# Interface Review: A Nanobody Against a DUF4265 Domain-Containing Protein

The target is a DUF4265 domain-containing protein from Micromonosporaceae.

Target sequence: MHYVHVEAVRWIDEDWPGWVEVHLNEADGTVVSLIDKVPVFDDADRLAPGVEFPVGLEFPCDVLEWARDQVGNRLAVIRLHFSVEDENGRTIFTVGASTLTSRP

Starting nanobody sequence: EVQLVESGGGLVQPGGSLRLSCAASDYTSSIDAVGWYRQAPGKGREFVAAIYWFGRTVYADSVKGRFTISRDNSKNTVYLQMNSLRAEDTAVYYCAAAVRKEIGKVYWGQGTQVTVSS

Everything said here about structure and binding comes from computation; none of it has been measured at the bench. Residues are numbered sequentially along each chain.

## The three CDRs across the site

The first design makes three changes to the starting nanobody: Arg56Tyr in CDR2, and Ala98Leu and Val106Phe in CDR3. Arg56 hydrogen-bonds to the backbone of the target's Pro39 and Asp42 and lies against Pro39 and Asp43. Ala98 sits on the target's Pro17 and Trp19, and Val106 on its Trp16. It is the combined variant whose binding is assessed here, and that binding is predicted to be far weaker than the starting design's, which stays the working design. The model finds no placement it can trust, so there are no new contacts to read. One possible reason is that tyrosine lacks the positive charge arginine holds beside the target's Asp43.

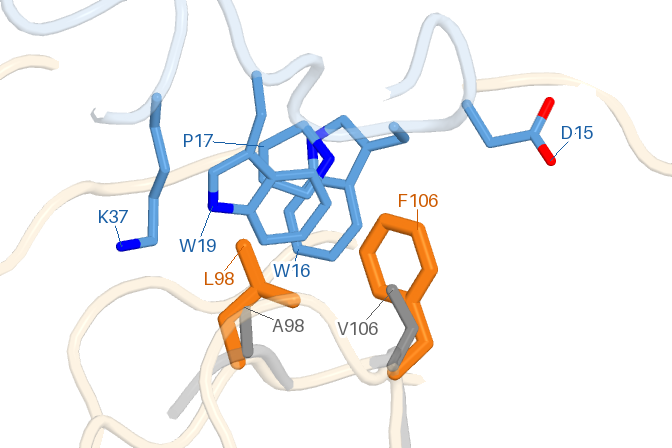
Ala98Leu and Val106Phe laid onto the earlier design's pose, with old side chains gray, new ones orange, and the target's Asp15, Trp16, Pro17, Trp19 and Lys37 blue. Each close-up shows one of several predicted models, with close polar atoms joined by dashes; a bond that most other predictions lack is treated as absent in the text.

The next design combines Asp32Glu in CDR1, Phe54Trp in CDR2 and Ile103Phe in CDR3. Asp32 forms a salt bridge with the target's Lys37, although the like-charged Asp36 is close by. Phe54 covers Pro39, Val40 and Phe82 of the target, and Ile103 rests on its Trp19 and Ile35. The Asp32Glu, Phe54Trp, Ile103Phe variant is a drop: it is predicted to bind the target far worse. Again the pose is unreliable, and the three changes can't be told apart. All three side chains are larger than the ones they replace, so crowding is a plausible cause.

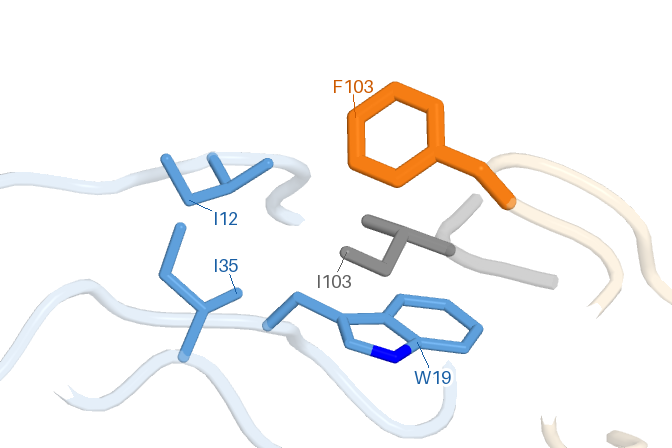
Ile103Phe laid onto the earlier design's pose, with the target's Ile12, Trp19 and Ile35.

Asp32Gln, Gly35Trp and Trp53Phe come next. Asp32 still pairs with the target's Lys37. Gly35, also in CDR1, only grazes Trp16, while Trp53 in CDR2 packs against Val40 and Phe82. Introducing these three changes is predicted to lower binding to the target by a large margin, and the working design stands. No dependable pose emerges. Glutamine is close to aspartate in character but has no charge to offer Lys37, which may be part of the loss.

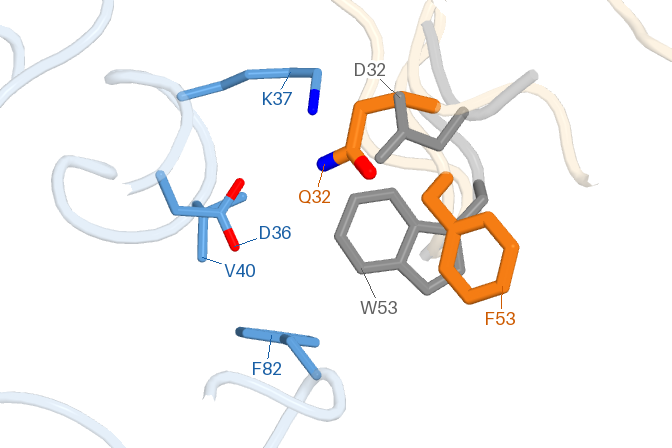
Asp32Gln and Trp53Phe laid onto the earlier design's pose, with the target's Asp36, Lys37, Val40 and Phe82.

Gly35Trp returns in a pair with Arg56Lys. The glycine has little contact with the target's Trp16; the arginine holds the backbone of Pro39 and Asp42 and packs on Pro39 and Asp43. Assessed as a pair, these changes give a binder that is expected to underperform the working design badly. The model can't place this one with confidence either. Lysine keeps the positive charge, so charge alone doesn't explain the result, and the pair leaves open which change is responsible.

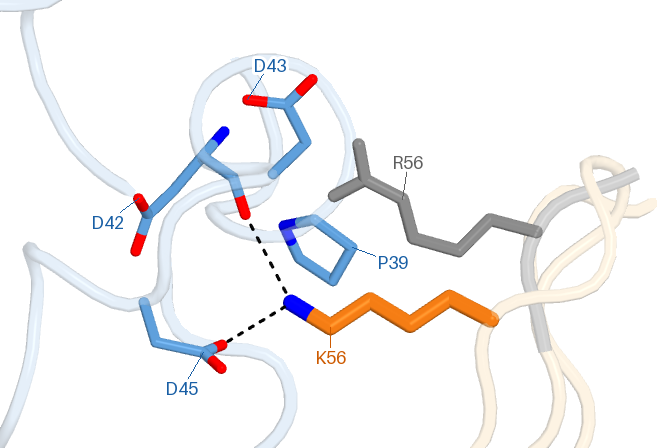
Arg56Lys, with the target's Pro39, Asp42, Asp43 and Asp45.

## The Trp16 surface and the acidic loop

Gly35Trp now appears beside Tyr52Leu, still on the starting design. Tyr52, in CDR2, hydrogen-bonds to the target's Trp16 and packs on Pro39. Here's my read on Gly35Trp with Tyr52Leu: probably a gain in predicted affinity, and the pair becomes the working design. Trp35 packs on the target's Trp16 and Pro17, and Leu52 on Pro39 and Val40. Arg56 shifts its backbone hydrogen bonds to Pro39 and Val40. The likely reason is added nonpolar contact, enough to outweigh the lost tyrosine hydrogen bond. The result also shows that Gly35Trp can be tolerated, at least alongside Leu52.

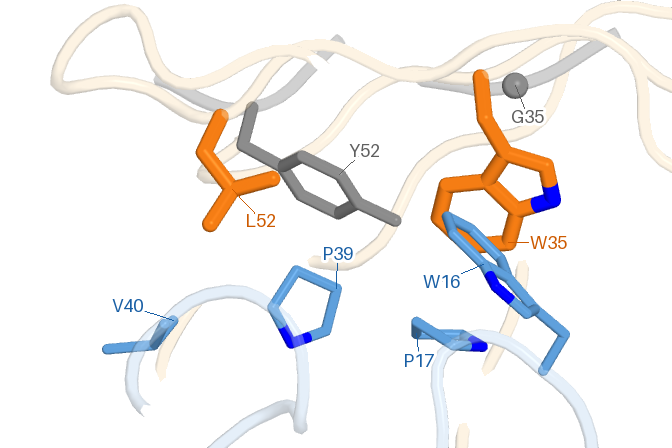
Tyr52Leu and Gly35Trp, with the target's Trp16, Pro17, Pro39 and Val40.

Two basic residues change next: Arg56Lys and, in CDR3, Lys101Tyr. Arg56 now has a salt bridge with the target's Asp43 besides its backbone hydrogen bonds, and Lys101 only skirts Glu85. It is the Arg56Lys, Lys101Tyr variant whose binding is assessed, and that binding is predicted to be far weaker than the working design's. Yet Lys56 keeps the salt bridge and hydrogen-bonds to the backbone of Pro39 and Asp42, losing only the packing on Asp43, while Tyr101 gains a hydrogen bond and packing on Glu85. These contacts don't account for so large a loss.

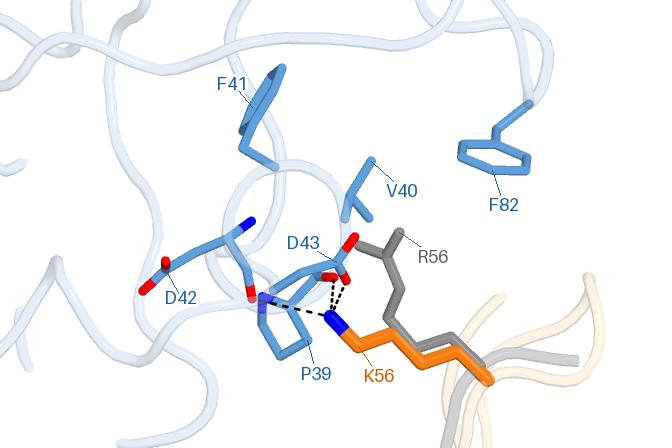
Arg56Lys, with the target's Pro39, Val40, Phe41, Asp42, Asp43 and Phe82.

Asp32Met and Ala50Met put two methionines into the working design. Asp32 supplies the salt bridge to the target's Lys37, and Ala50, in CDR2, packs on Trp16. The Asp32Met, Ala50Met variant is one to drop, with much worse predicted binding. The model offers no trustworthy pose. Methionine is uncharged and can't replace aspartate's pairing with Lys37, though the added bulk at position 50 may matter as much.

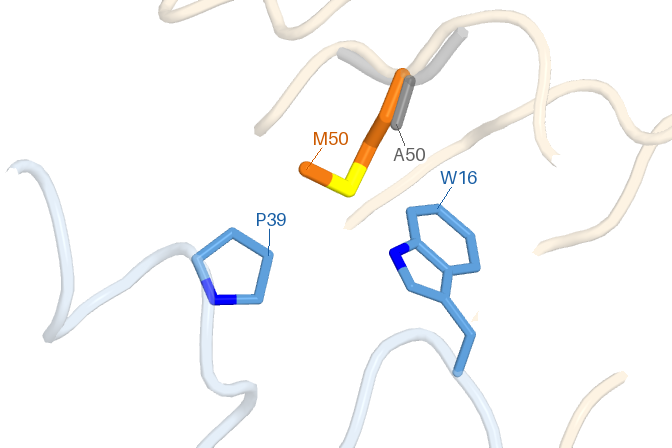
Ala50Met, with the target's Trp16 and Pro39.

The following design carries Trp35Leu and Gly104Lys. Trp35 covers the target's Trp16 and Pro17; Gly104, in CDR3, passes close to Asp13 and Trp19 with little contact. Introducing both changes is expected to lower binding to the target greatly, so neither is kept. Leu35 still packs on Trp16 but leaves Pro17, and Ala98 loses Trp19. Lys104 hydrogen-bonds to the backbone of Ile12 and packs on Ile12 and Asp13. On paper that is a fair exchange, and the contacts don't explain the size of the drop.

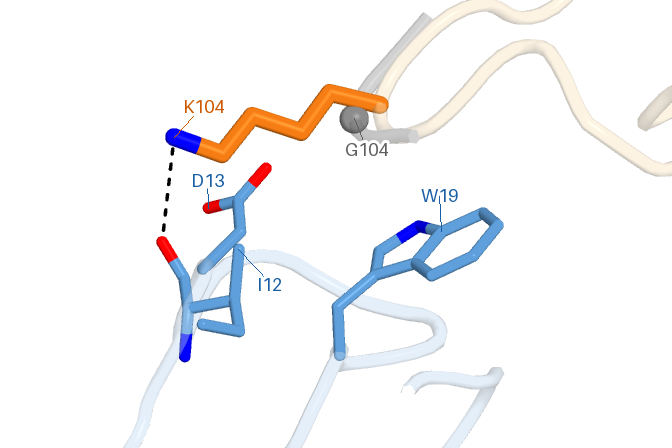
Gly104Lys, with the target's Ile12, Asp13 and Trp19.

## Around Lys37 and its neighbors

Three changes come together here: Ala33Met in CDR1, and Val99Leu and Arg100Lys in CDR3. Ala33 packs on the target's Lys37, while Val99 and Arg100 have no lasting contact. Assessed together, they give a binder predicted to outperform the working design, and all three are carried forward. Met33 reaches Trp16, Pro17, Lys37 and Pro39 of the target. The backbone of Leu99 hydrogen-bonds to Lys37. Lys100 forms a salt bridge with Asp36, hydrogen-bonds to the backbone of Phe82 and packs on Ser83. Methionine's longer nonpolar side chain probably helps, but the three contributions aren't separated.

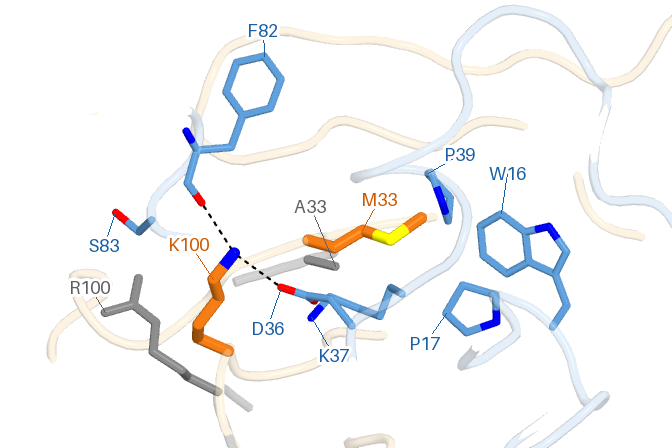
Arg100Lys and Ala33Met, with the target's Trp16, Pro17, Asp36, Lys37, Pro39, Phe82 and Ser83.

Trp35Gly, which restores the original glycine, is now paired with Arg56Lys. Trp35 packs on the target's Trp16 and Pro17, and Arg56 pairs with Asp43 while holding the backbone of Pro39 and Val40. Here's my read on the two: probably a loss in affinity, a plain one, and the working design is unchanged. Gly35 hardly meets Trp16. Lys56 keeps the Asp43 salt bridge but not the packing there, and its backbone hydrogen bonds go to Pro39 and Asp42. Ala96 and Val106 pick up contact with Trp16, evidently without making up the difference. With no side chain, glycine leaves the Trp16 and Pro17 surface less covered, which may be the cause.

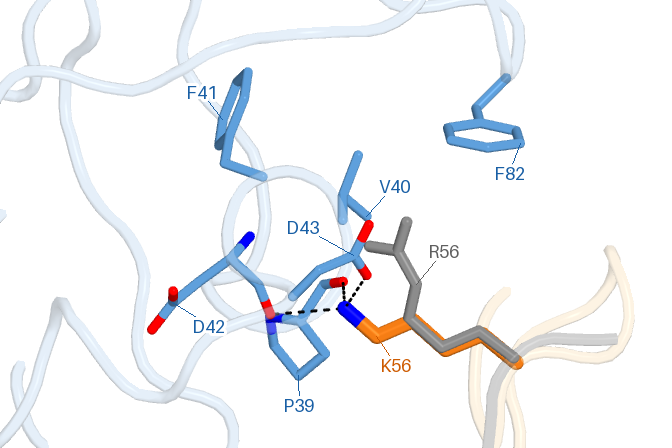
Arg56Lys, with the target's Pro39, Val40, Phe41, Asp42, Asp43 and Phe82.

Asp32Pro and Leu52Thr are next. Asp32 packs on and pairs with the target's Lys37, and Leu52 lies on Pro39 and Val40. It is this double variant whose binding is assessed, and it is predicted to be far weaker than that of the working design. The pose is too uncertain to yield contacts. Proline has no charge for Lys37, a likely contributor, though threonine's smaller, more polar side chain could also be at fault.

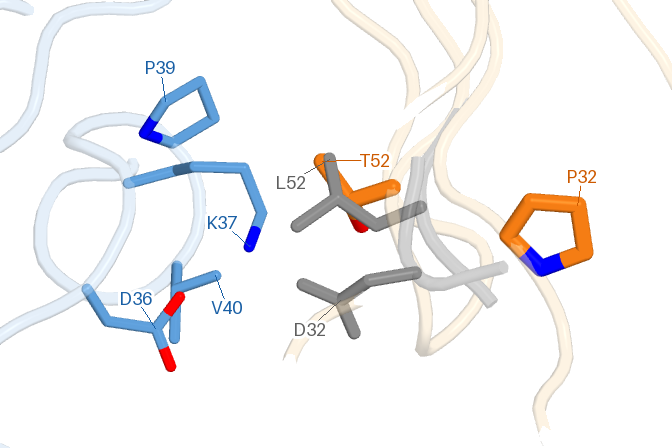
Leu52Thr and Asp32Pro laid onto the earlier design's pose, with the target's Asp36, Lys37, Pro39 and Val40.

## From the acidic loop to Asp13

Trp35Ile is now joined by Val58Lys in CDR2. Trp35 packs on the target's Trp16 and Pro17, and Val58 has only a marginal contact with Pro39. The Trp35Ile, Val58Lys variant is a keeper: it is predicted to bind the target better, and it becomes the working design. Ile35 still packs on Trp16 and Pro17, though Ala98 loses Trp19. Lys58 packs on Pro39, hydrogen-bonds to the backbone of Asp42 and Asp43, and forms a salt bridge with Asp45. A positive charge suits this acidic loop, which is the likeliest reason for the gain.

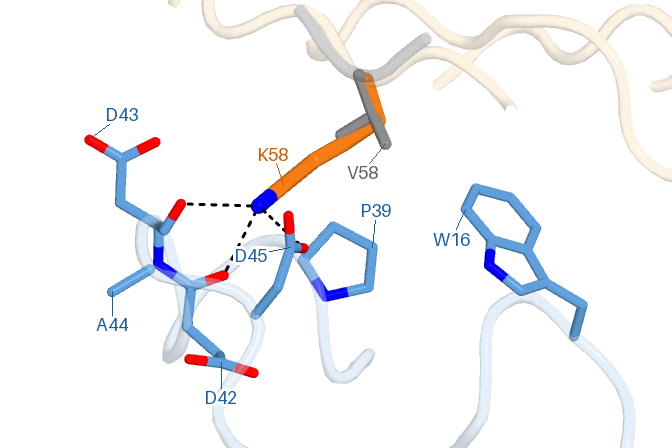
Val58Lys, with the target's Trp16, Pro39, Asp42, Asp43, Ala44 and Asp45.

Two CDR3 changes follow, Gly104Ser and Val106Ile. Gly104 comes near the target's Asp13 and Trp19, and Val106 near Pro17 and Trp19, neither with much contact. Introducing the pair is expected to raise binding to the target, and both changes are kept. Ser104 hydrogen-bonds to and packs on Asp13, Ile106 packs on Trp19, and Lys58 adds contact with Trp16. Lys100 gives up its hydrogen bond to the backbone of Phe82. A small polar side chain beside Asp13 and a slightly larger nonpolar one on Trp19 both look favorable.

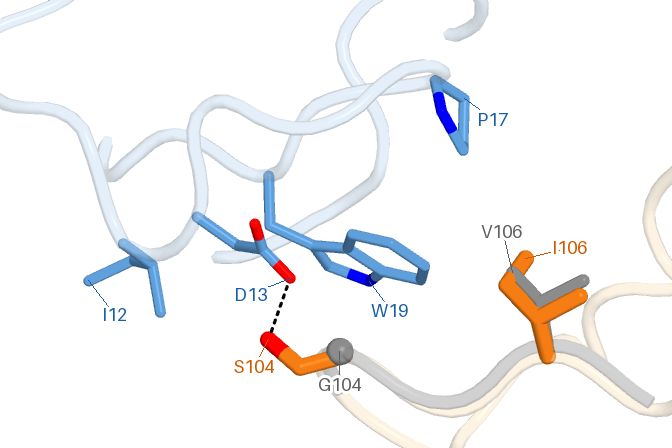
Gly104Ser and Val106Ile, with the target's Ile12, Asp13, Pro17 and Trp19.

Ile35Val and Lys58Trp are tried on that design. Ile35 packs on the target's Trp16; Lys58 packs on Trp16 and Pro39, holds the backbone of Asp42 and Asp43, and pairs with Asp45. Assessed together, they yield a binder predicted to underperform the working design by a wide margin. Val35 keeps Trp16, but Trp58 retains only Pro39. Tyr37 loses its hydrogen bond to the backbone of Trp16, and Phe47 and Ala50 lose their packing there. Tryptophan can't supply the charge that pairs with Asp45, a probable part of the loss.

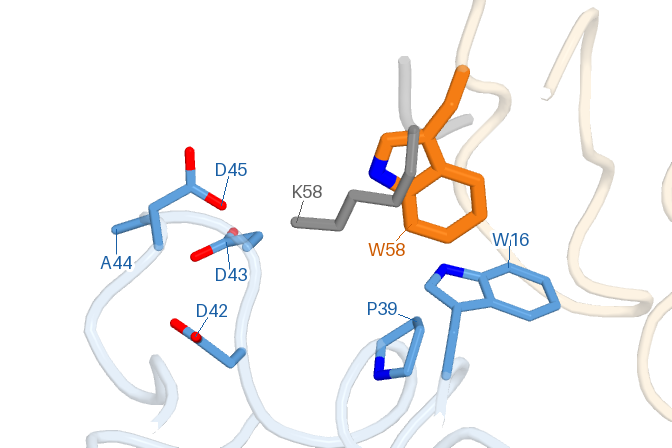
Lys58Trp, with the target's Trp16, Pro39, Asp42, Asp43, Ala44 and Asp45.

## CDR3 beside Asp13 and Trp19

Leu99Asp and Ser104Pro both fall in CDR3. Leu99 hydrogen-bonds to the target's Lys37 through its backbone, and Ser104 bonds to and packs on Asp13. Here's my read on Leu99Asp with Ser104Pro: probably a loss in affinity, plain in size, so neither is adopted. Asp99 makes only slight contact with Lys37, and no salt bridge appears despite the opposite charges. Pro104 packs on Asp13 and Trp19 but loses the hydrogen bond, which its nonpolar side chain can't replace.

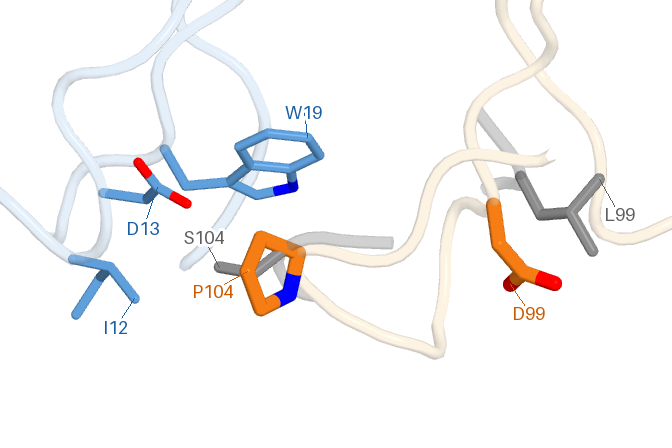
Ser104Pro and Leu99Asp, with the target's Ile12, Asp13 and Trp19.

Phe54Gly and Ser104Phe come next. Phe54 packs on the target's Phe82, and Ser104 holds Asp13. It is the Phe54Gly, Ser104Phe variant whose binding is assessed here, and the prediction is far weaker binding than the working design's. Gly54 touches nothing steadily, and Leu52 loses Val40. Phe104 trades Asp13 for packing on Ile12 and Trp19. Removing an aromatic side chain from Phe82 is a likely cost, but the design doesn't separate it from the change at 104.

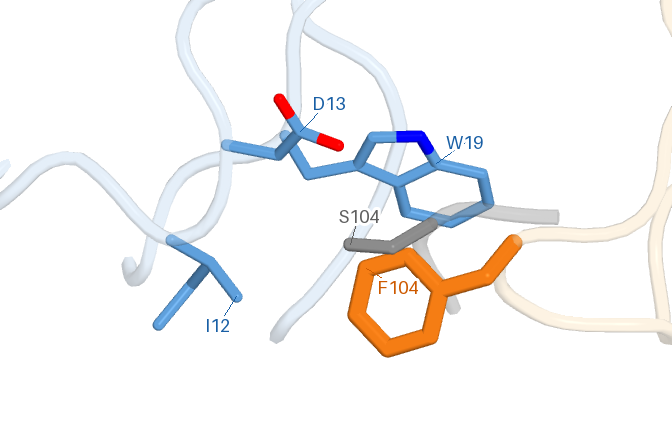
Ser104Phe, with the target's Ile12, Asp13 and Trp19.

Trp53Phe, Gly55Asp and Ser104Gly are combined next. Trp53 packs on the target's Phe82, Gly55 has no steady contact, and Ser104 bonds to Asp13. The triple variant is a drop, with far worse predicted binding. Phe53 still packs on Phe82 and Asp55 finds no partner, while Gly104 only brushes Asp13 and Trp19. Elsewhere, Arg56 loses its salt bridge with Asp43, Asp32 its packing on Lys37, and Lys58 its contact with Trp16. Glycine has no side chain to hydrogen-bond with Asp13, which may explain part of the result.

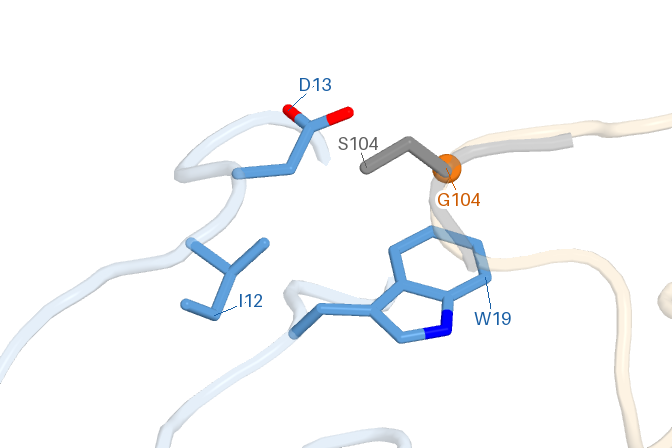
Ser104Gly, with the target's Ile12, Asp13 and Trp19.

Ser104Phe appears again, now with Ile106Leu. Ser104 bonds to the target's Asp13, and Ile106 packs on Trp19. Introducing these changes is expected to lower binding to the target, plainly though not drastically, and the working design holds. Phe104 packs on Ile12 and Trp19, while Leu106 has only slight contact with Pro17. Leu99 loses its backbone hydrogen bond to Lys37, and Ile103 loses Ile35. Phenylalanine can't replace serine's polar contact with Asp13, a probable factor.

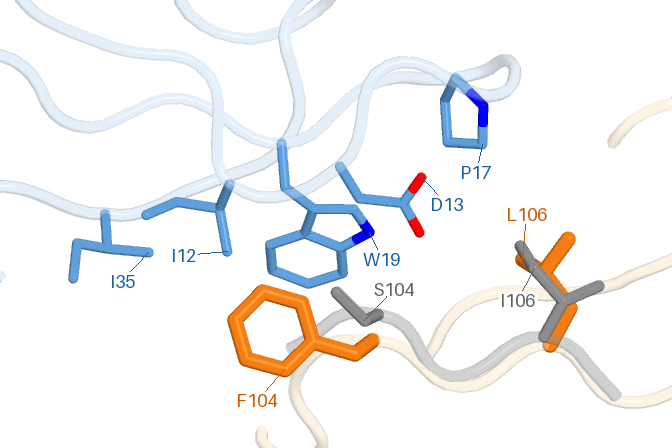
Ser104Phe and Ile106Leu, with the target's Ile12, Asp13, Pro17, Trp19 and Ile35.

The best design overall is therefore the one that gained Gly104Ser and Val106Ile. It differs from the start by Ala33Met, Gly35Ile, Tyr52Leu, Val58Lys, Val99Leu, Arg100Lys, Gly104Ser and Val106Ile, and it is predicted to bind far better than the starting nanobody.

Final nanobody sequence: EVQLVESGGGLVQPGGSLRLSCAASDYTSSIDMVIWYRQAPGKGREFVAAILWFGRTKYADSVKGRFTISRDNSKNTVYLQMNSLRAEDTAVYYCAAALKKEISKIYWGQGTQVTVSS

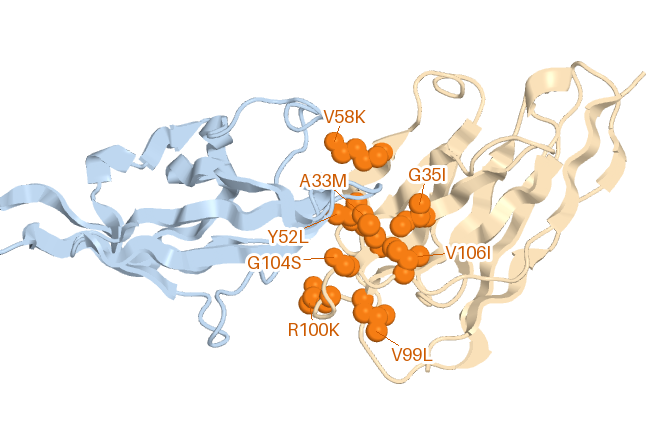
The whole final complex, target pale blue and binder pale orange, with the side chains that differ from the start shown as orange spheres.

## What this target wants from a binder

The predictions favor a nonpolar patch flanked by well-placed charges. At the target's Trp16 and Pro17, binder position 35 wants a nonpolar side chain. Tryptophan and then isoleucine appear in improved designs, while leucine, valine and a return to glycine appear only in weaker ones, always with a second change. Ala50 and Phe47 complete the cover on Trp16. Met33 and Leu52 suit the surface around Pro39, and Trp53 and Phe54 that of Phe82; every design that alters 53 or 54 is predicted to be far worse, though never from that change alone.

Charge matters at both ends. Asp32 is best left in place to pair with the target's Lys37: glutamate, glutamine, methionine and proline all sit in much weaker designs. Facing the acidic loop, Lys58 pairs with Asp45 and Arg56 with Asp43. Lysine is not a safe substitute at 56, since all three designs carrying it lose predicted affinity, for reasons the contacts don't show.

In CDR3, position 104 favors a small polar residue. Serine bonds to Asp13, whereas lysine, proline, phenylalanine and glycine all appear in weaker designs. Isoleucine suits 103 and 106, where it packs on Trp19. It seems wise to avoid bulky aromatics at 103, 104 and 106, and to avoid aspartate at 99. Because nearly every change was tested in company, these preferences are best treated as strong hints, and single changes at 32, 56 and 104 would sharpen them most.